# Fitting a minibinder to the glycerol uptake operon antiterminator

This site on the glycerol uptake operon antiterminator from Actinomycetes mixes aromatic and aliphatic side chains with charged groups and loop backbone. A binder has to cover greasy surface without stranding polar atoms that would otherwise be in water. Here is a ranked series of variants of an 85-residue minibinder facing that problem. Every structure and binding effect below is a computed prediction, not a measurement.

Target: MSSRPKRPIDRRLLAALADYPVMASLVSVAMADTFTATSTPLGILASVPLGDLAATVRRTVDAGKIVFVNMDSTPGLGHDPGALSYLRDIGAVGICSTRAAIVERAAGLGLLSMQKVFVTDRSNLNRSLQAIARSRPDLVQLMPAVVLRYMEQQARDLGVPYLAAGFVQGEADVVEALQHGAVGVCTSDEKLWGLRRSALRAS

Starting binder: DTVGEMLYDFKMDSRNFVLYVFEFAEGEELKLKNRILEALENNDFDGFVSGLDEALSKSNDDITKAVIRFMRKQARKVKKPVEAQ

Computed backbone of the complex, before any changes:
Amino acid sequence: MSSRPKRPIDRRLLAALADYPVMASLVSVAMADTFTATSTPLGILASVPLGDLAATVRRTVDAGKIVFVNMDSTPGLGHDPGALSYLRDIGAVGICSTRAAIVERAAGLGLLSMQKVFVTDRSNLNRSLQAIARSRPDLVQLMPAVVLRYMEQQARDLGVPYLAAGFVQGEADVVEALQHGAVGVCTSDEKLWGLRRSALRAS
Amino acid sequence: DTVGEMLYDFKMDSRNFVLYVFEFAEGEELKLKNRILEALENNDFDGFVSGLDEALSKSNDDITKAVIRFMRKQARKVKKPVEAQ
């Protein structure tokens, strides 16, 4: 069993997912209105442009949210150590990236890290598992969610909590991901934001 | 506007997975990739499904096939409300 809470924030993150298994993925500045109004505590700023980024992070944090920034998809944001320092300084809890080197560096700057993995075939899966072992992220995001049916044991053997994302269109998709051991689901579908884990047991 | 959000989410997810599935495509496979992406951008759901059917017939990987089958299923779901507009 791999238990790796090195910081209080790791436990707070997992406790939040235990109550609210849906992490909000914000693809625009405007979605911050909905995000701050919902009960979902966790979010990823997936494509909020650099010019709006600091204000959006501050606004969501001031509303009590815990936010990651996707470094791969944020327009205008670089991928160098200066970008990491910037994100820490504006109040992001951590970063999200497909790039193992960026994930690895985040820990040295006091940032949490989420490694994104697009699973397209078994060879790609094997390479991604090796990259995760090297980068040692705090969380993994597996995409698309449907692949968990085909890789559940490998996902459980990661030794790192994992989220599912991609083509999540309703509560049934959230339930399925959780049944395959995901700690939560990431989605830009605002209708799923605020969903309680306790509401899912009734289904 | 729910239909618009559904279409947007579908196109973003689908584009990402087509790009990753065909990341190293060359020659005829690259032509197929470009046809699928063009169909997607133009909301040509029948062309998108047709391209995915061709890709599915050529794949030997169970994960790749699962992703393609799922994209095809989602395209059919999105087609109905979009074309009902």
């Amino acid at each position: 069993m791999s238990s790796r809470p090195k910081r209080p924030i790791d436990r707070r993150l997992l406790a939040a997912l235990a109550d609210y298994p849906v992490m909000a993925s914000l693809v625009s500045v405007a979605m911050a209105d909905t995000f701050t109004a919902t009960s979902t505590p966790l979010g990823i700023l997936a494509s909020v442009p650099l010019g709006d980024l600091a204000a959006t992070v501050r606004r969501t944090v001031d509303a009590g949210k815990i936010v990651f920034v996707n470094m791969d998809s944020t327009p205008g944001l670089g991928h160098d150590p200066g970008a990491l320092s910037y994100l820490r300084d504006i109040g992001a809890v951590g970063i999200c990236s497909t790039r193992a080197a960026i994930v690895e560096r985040a820990a040295g700057l006091g940032l949490l890290s989420m490694q994104k993995v697009f699973v397209t075939d078994r060879s790609n899966l094997n390479r991604s598992l090796q990259a995760i072992a090297r980068s040692r992220p705090d969380l993994v995001q597996l995409m698309p969610a449907v692949v968990l049916r085909y890789m559940e044991q490998q996902a459980r053997d990661l030794g790192v909590p994992y989220l599912a994302a991609g083509f999540v269109q309703g509560e049934a998709d959230v339930v399925e991901a959780l049944q395959h051991g995901a700690v939560g689901v990431c989605t830009s579908d605002e209708k799923l934001w605020g969903l309680r884990r306790s509401a899912l047991r009734a289904s | 506007d729910t239909v618009g959000e559904m279409l947007y989410d579908f196109k973003m997810d689908s584009r990402n997975f087509v790009l990753y599935v065909f990341e190293f495509a060359e020659g005829e496979e690259l032509k197929l990739k470009n046809r699928i992406l063009e169909a997607l951008e133009n909301n040509d759901f029948d062309g998108f499904v047709s391209g995915l059917d061709e890709a599915l017939s050529k794949s030997n990987d169970d994960i790749t096939k699962a992703v393609i089958r799922f994209m095809r299923k989602q395209a059919r779901k999105v087609k109905k409300p979009v074309e009902a507009q």

The starting binder, our first lead, meets the target mainly through helices 1 and 4.

## 1. Asp62Trp

Binder Asp62, in helix 4, forms a salt bridge with target Arg122. Given Asp62Trp, predicted binding drops sharply. The mutant cannot be placed reliably on the target, so I can only infer that lost charge pairing, added bulk or both are responsible.

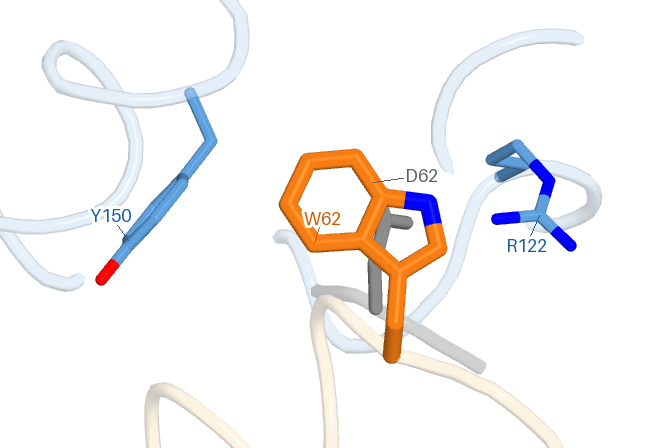
Asp62Trp near target Arg122 and Tyr150, with the old side chain gray, the new one orange and target residues blue. In every panel, a dashed line is a polar contact in that particular model; only those that persist from model to model count as bonds in the text.

## 2. Asp1Met

Asp1, at the binder's N-terminus, has no consistent target partner. Asp1Met is a predicted improvement for binding, and this mutant becomes the current lead. Met1 rests against target Asp189 and Lys191. Elsewhere, binder Tyr20 and Arg69 gain hydrogen bonds, while binder Phe17 loses contact with target Phe118. Either the new contacts or removing an acid near target Asp189 could explain the gain.

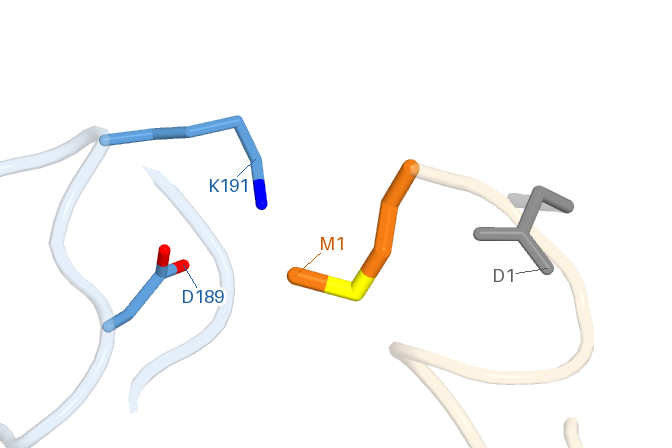
Asp1Met beside target Asp189 and Lys191, with the old binder overlaid on the new pose.

## 3. Met1Ser

Serine now replaces the methionine lying against target Asp189 and Lys191. My prediction is that Met1Ser leaves binding essentially unchanged. Ser1 makes no lasting contact, suggesting that the earlier gain owes more to losing aspartate than to methionine's packing. Met1 stays.

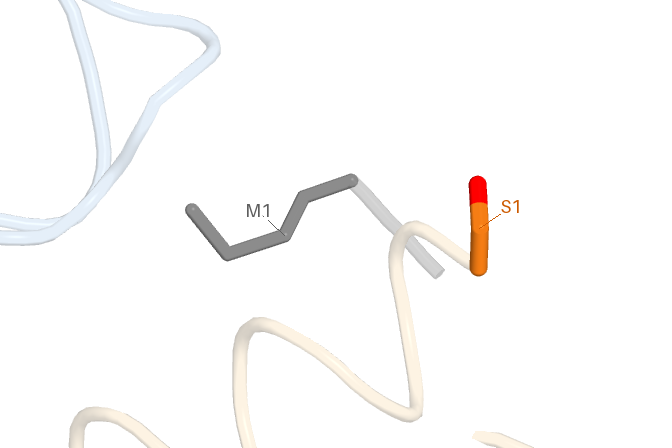
Met1Ser, with the old binder overlaid on the new pose and no target residue close enough to show.

## 4. Met12Leu

Binder Met12, in helix 1, touches target Val27. When Met12Leu enters the current lead, modelled binding holds steady. Leucine reaches the same valine, so either hydrophobic side chain seems adequate. The lead keeps Met12.

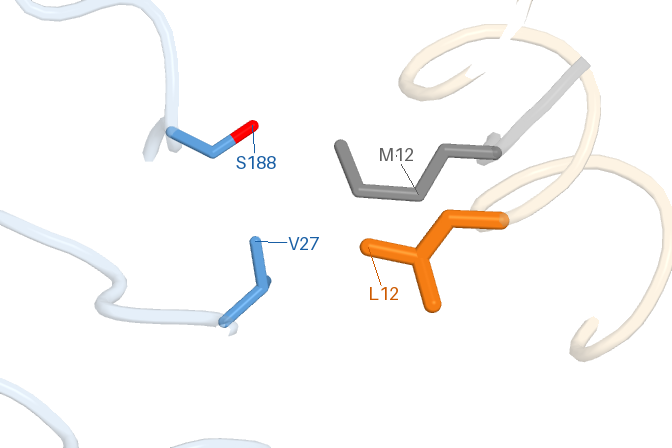
Met12Leu near target Val27 and Ser188.

## 5. Glu23Gln

Glu23, in a binder loop, forms a salt bridge with target Arg99. With Glu23Gln, computed affinity stays about where it was. Gln23 has no regular partner, so the bridge is probably worth little, as is common when water competes for both charges. Glu23 remains.

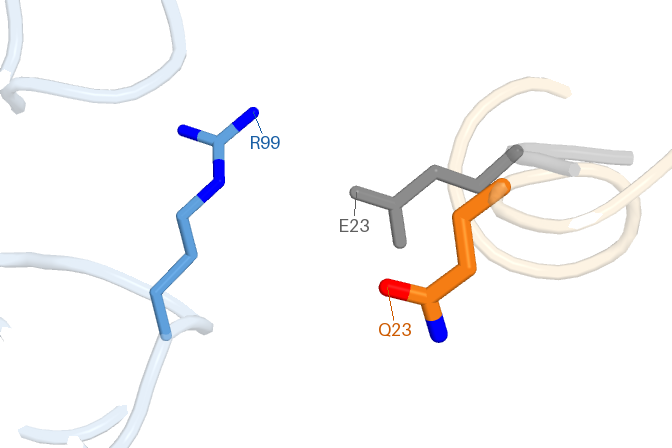
Glu23Gln beside target Arg99.

## 6. Phe10Tyr, Asp62Trp and Lys77Leu

Binder Phe10 contacts target Phe167, Asp62 pairs with target Arg122, and Lys77 grazes target Gln169. Given Phe10Tyr, Asp62Trp and Lys77Leu, predicted binding drops steeply, and the set is discarded. No dependable bound arrangement emerges. Asp62Trp is the obvious suspect because it does the same alone, which leaves the other two mutations unjudged.

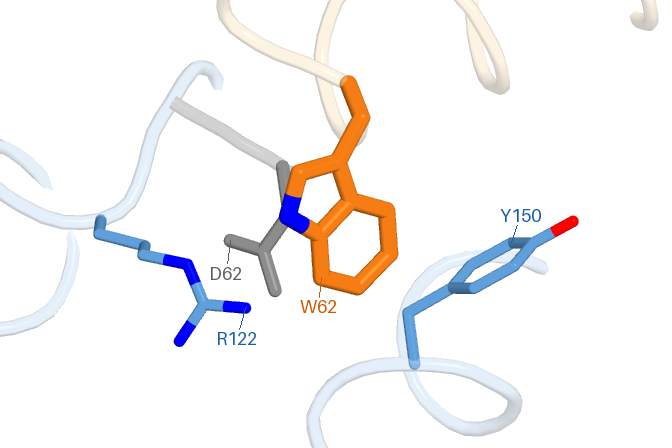
Asp62Trp in the triple mutant, near target Arg122 and Tyr150.

## 7. Tyr20Phe

Binder Tyr20, in helix 1, leans on target Phe118 and hydrogen bonds to its backbone and to target Asn124. Tyr20Phe is a neutral change for modelled binding and is not kept. Phe20 sits against target Phe118, Thr120 and Asn124. The hydroxyl's bonds may only repay the cost of taking it out of water.

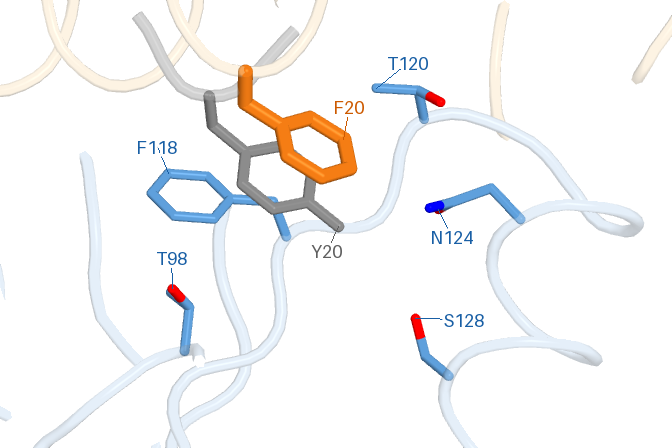
Tyr20Phe among target Phe118, Thr120 and Asn124.

## 8. Asp9Ala, Phe10Val and Val67Met

Binder Asp9 sits near the like charge of target Asp189, Phe10 touches target Phe167, and Val67 just reaches target Val119, Pro144 and Val147. The prediction is that Asp9Ala, Phe10Val and Val67Met together weaken binding greatly, so the lead stands.

Ala9 has no stable contact, Val10 still meets target Phe167, and Met67 presses on target Pro144, Val146, Val147 and Tyr150. Binder Met1, Met12 and Tyr20 each lose an interaction. Perhaps the longer methionine shifts the helices, or the smaller valine undermines their packing, but no single mutation can be blamed.

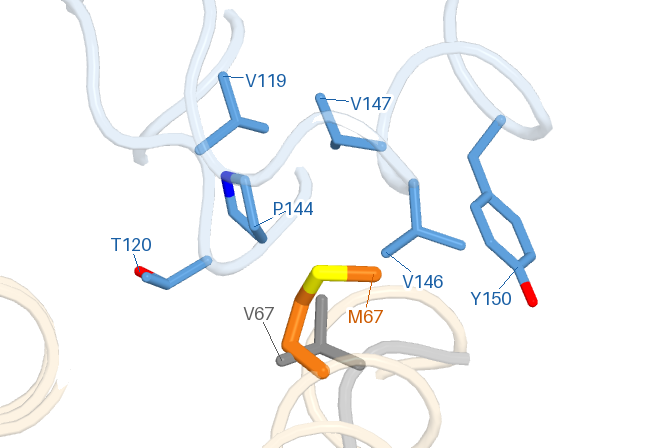
Val67Met facing target Pro144, Val146, Val147 and Tyr150.

## 9. Asp9Asn, Tyr20Val and Arg69Met

Binder Asp9 neighbours target Asp189, Tyr20 bonds to target Phe118 and Asn124, and Arg69 hydrogen bonds to target Tyr150. When Asp9Asn, Tyr20Val and Arg69Met enter the current lead, predicted binding holds steady.

Asn9 touches target Val27 and hydrogen bonds to target Ser188, Val20 meets target Thr120, and Met69 has no firm partner. Contacts also shift along helix 1, so gains and losses may cancel. None of these mutations is retained.

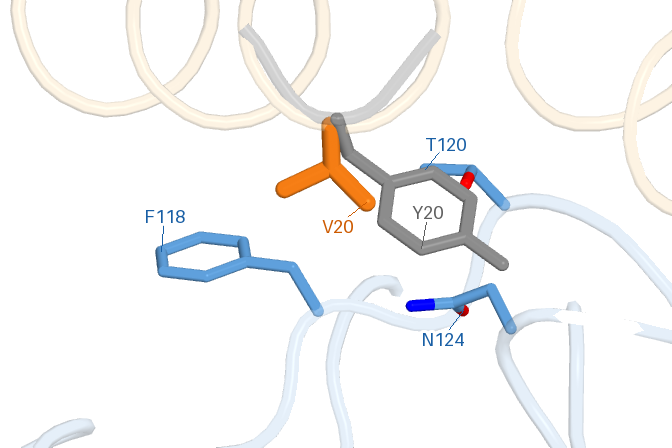
Tyr20Val near target Phe118, Thr120 and Asn124, with the old binder overlaid on the new pose.

## 10. Phe17Leu

Binder Phe17, in helix 1, lies against target Thr120 and Pro144. With Phe17Leu, computed affinity rises substantially, making this the current lead. Leu17 nestles among target Phe118, Pro144 and Phe167. Binder Met1 and Glu5 pick up contacts, although others disappear, including binder Asp13's hydrogen bond to the backbone of target Phe167. My reading is that leucine fits this hydrophobic patch better than a flat, rigid ring and lets the helix settle.

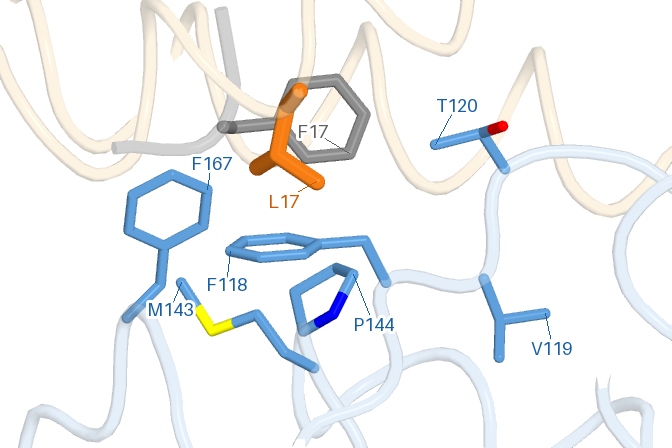
Phe17Leu among target Phe118, Thr120, Pro144 and Phe167.

## 11. Asp13Ile, Phe70Ala and Lys77Ile

Binder Asp13 touches target Met143, Phe70 covers target Val146 and Phe167, and Lys77 meets target Gln169. Together, Asp13Ile, Phe70Ala and Lys77Ile are a predicted improvement, and all join the current lead.

Ile13 contacts target Met143 and Phe167, Ala70 retains target Phe167, and Ile77 stays on target Gln169. Binder Tyr8 also reaches target Val27. Replacing a carboxylate beside nonpolar side chains is an attractive explanation, since burying charge is costly, but the credit belongs to the set.

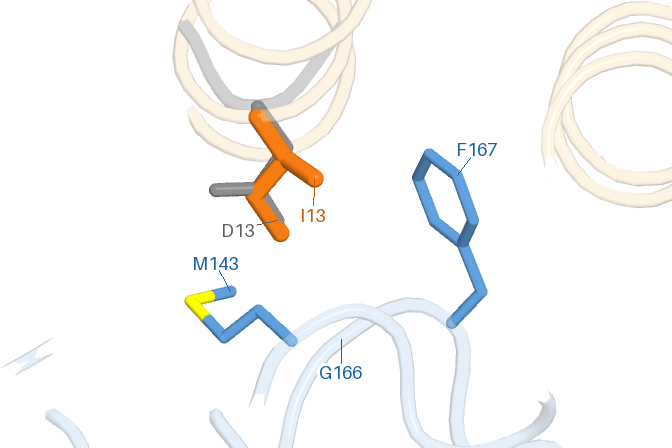
Asp13Ile beside target Met143, Gly166 and Phe167.

## 12. Tyr20Trp, Glu23Leu and Phe24Trp

Binder Tyr20 now rests on target Phe118 and Thr120, while binder Glu23 and Phe24 engage target Arg127 by a salt bridge and packing, respectively. Given Tyr20Trp, Glu23Leu and Phe24Trp, modelled binding stays level. Trp20 keeps the same partners, Leu23 loses the bridge, and Trp24 only brushes the arginine. Bigger rings appear to offer little here, and the lead is unchanged.

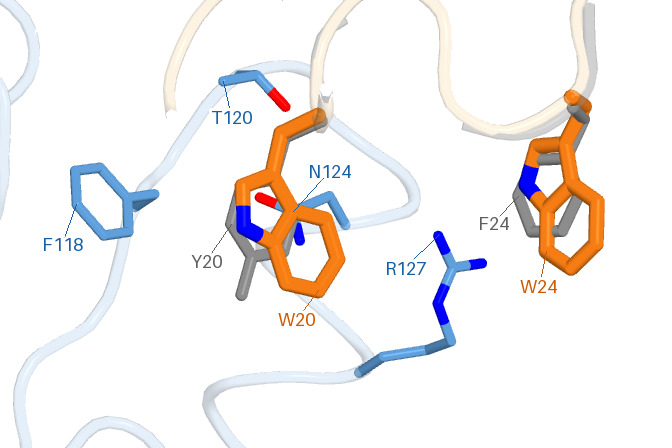
Tyr20Trp and Phe24Trp near target Phe118, Thr120, Asn124 and Arg127.

## 13. Ile63His

Binder Ile63, in helix 4, fits against target Tyr150 and the target loop from Val119 to Arg122. Ile63His is a setback for predicted binding, so Ile63 stays. His63 touches target Tyr150 and hydrogen bonds to its backbone, but leaves the loop. Binder Asp61 loses its hold there too, and Asp62 loses its salt bridge. Isoleucine probably seats this whole segment in a way the polar ring cannot.

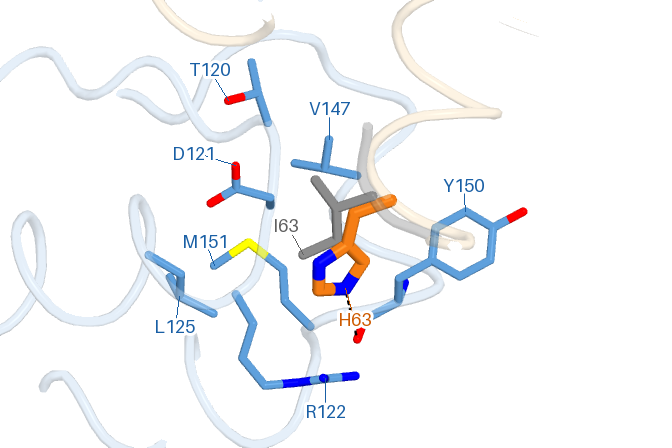
Ile63His near target Thr120, Asp121, Arg122 and Tyr150.

## 14. Thr64Glu

Binder Thr64 hydrogen bonds to the backbone of target Thr120 through both its backbone and its side chain. I expect Thr64Glu to leave binding about the same. Glu64 keeps the backbone bond but loses the other and approaches the like charge of target Asp121. The main chain may matter most here. Thr64 is retained.

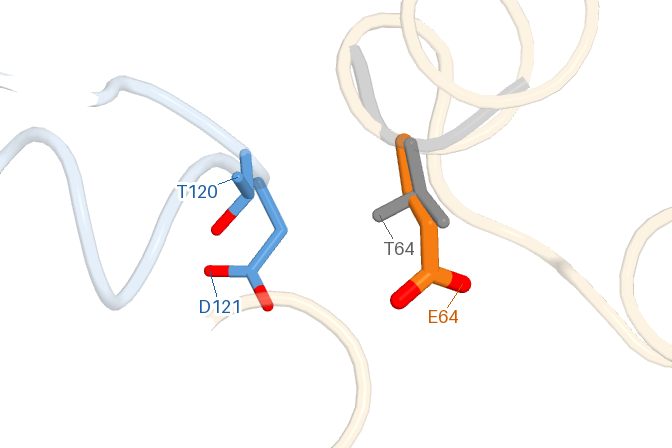
Thr64Glu beside target Thr120 and Asp121.

## 15. Glu5Gln

Binder Glu5, in helix 1, contacts target Val27, Ser28 and Met31, hydrogen bonding to the serine. When Glu5Gln enters the current lead, computed binding holds steady. Gln5 keeps that bond and the methionine contact, so the charge looks dispensable. Glu5 stays.

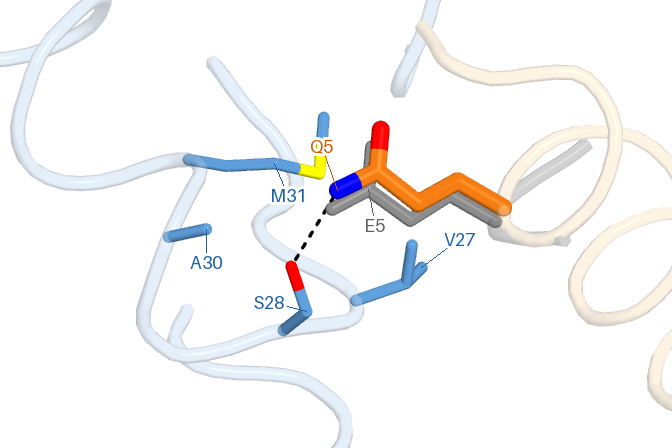
Glu5Gln near target Val27, Ser28 and Met31.

## What this target wants

The best design is mutant 11, carrying Asp1Met, Asp13Ile, Phe17Leu, Phe70Ala and Lys77Ile. It has a confidently modelled interface and is predicted to bind far better than the start.

Final binder: MTVGEMLYDFKMISRNLVLYVFEFAEGEELKLKNRILEALENNDFDGFVSGLDEALSKSNDDITKAVIRAMRKQARIVKKPVEAQ

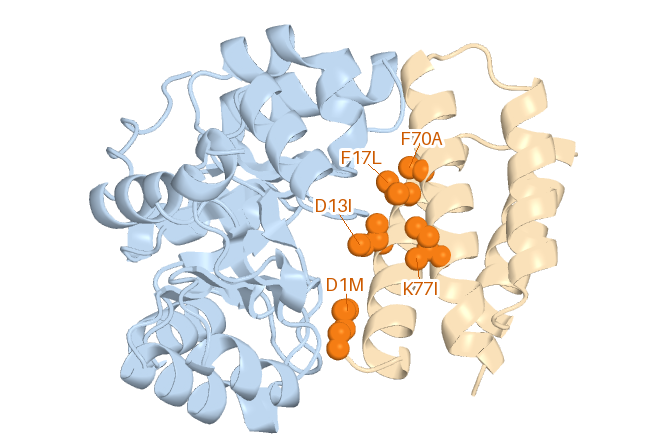
The final complex, with the target pale blue, the binder pale orange and side chains that differ from the start as orange spheres.

The predictions favor aliphatic side chains against target Phe118, Met143, Pro144 and Phe167: leucine at binder position 17 and, less certainly, isoleucine at 13, tested only alongside Ala70 and Ile77. Against the target loop from Val119 to Arg122, they favor binder Asp62 for charge pairing, Ile63 for packing and a backbone hydrogen bond from position 64.

Binder positions 5, 12, 20 and 23 tolerate the replacements tried, and position 1 accepts methionine or serine. The predictions argue against aspartate at 1, tryptophan at 62, histidine at 63, and the combination of Ala9, Val10 and Met67.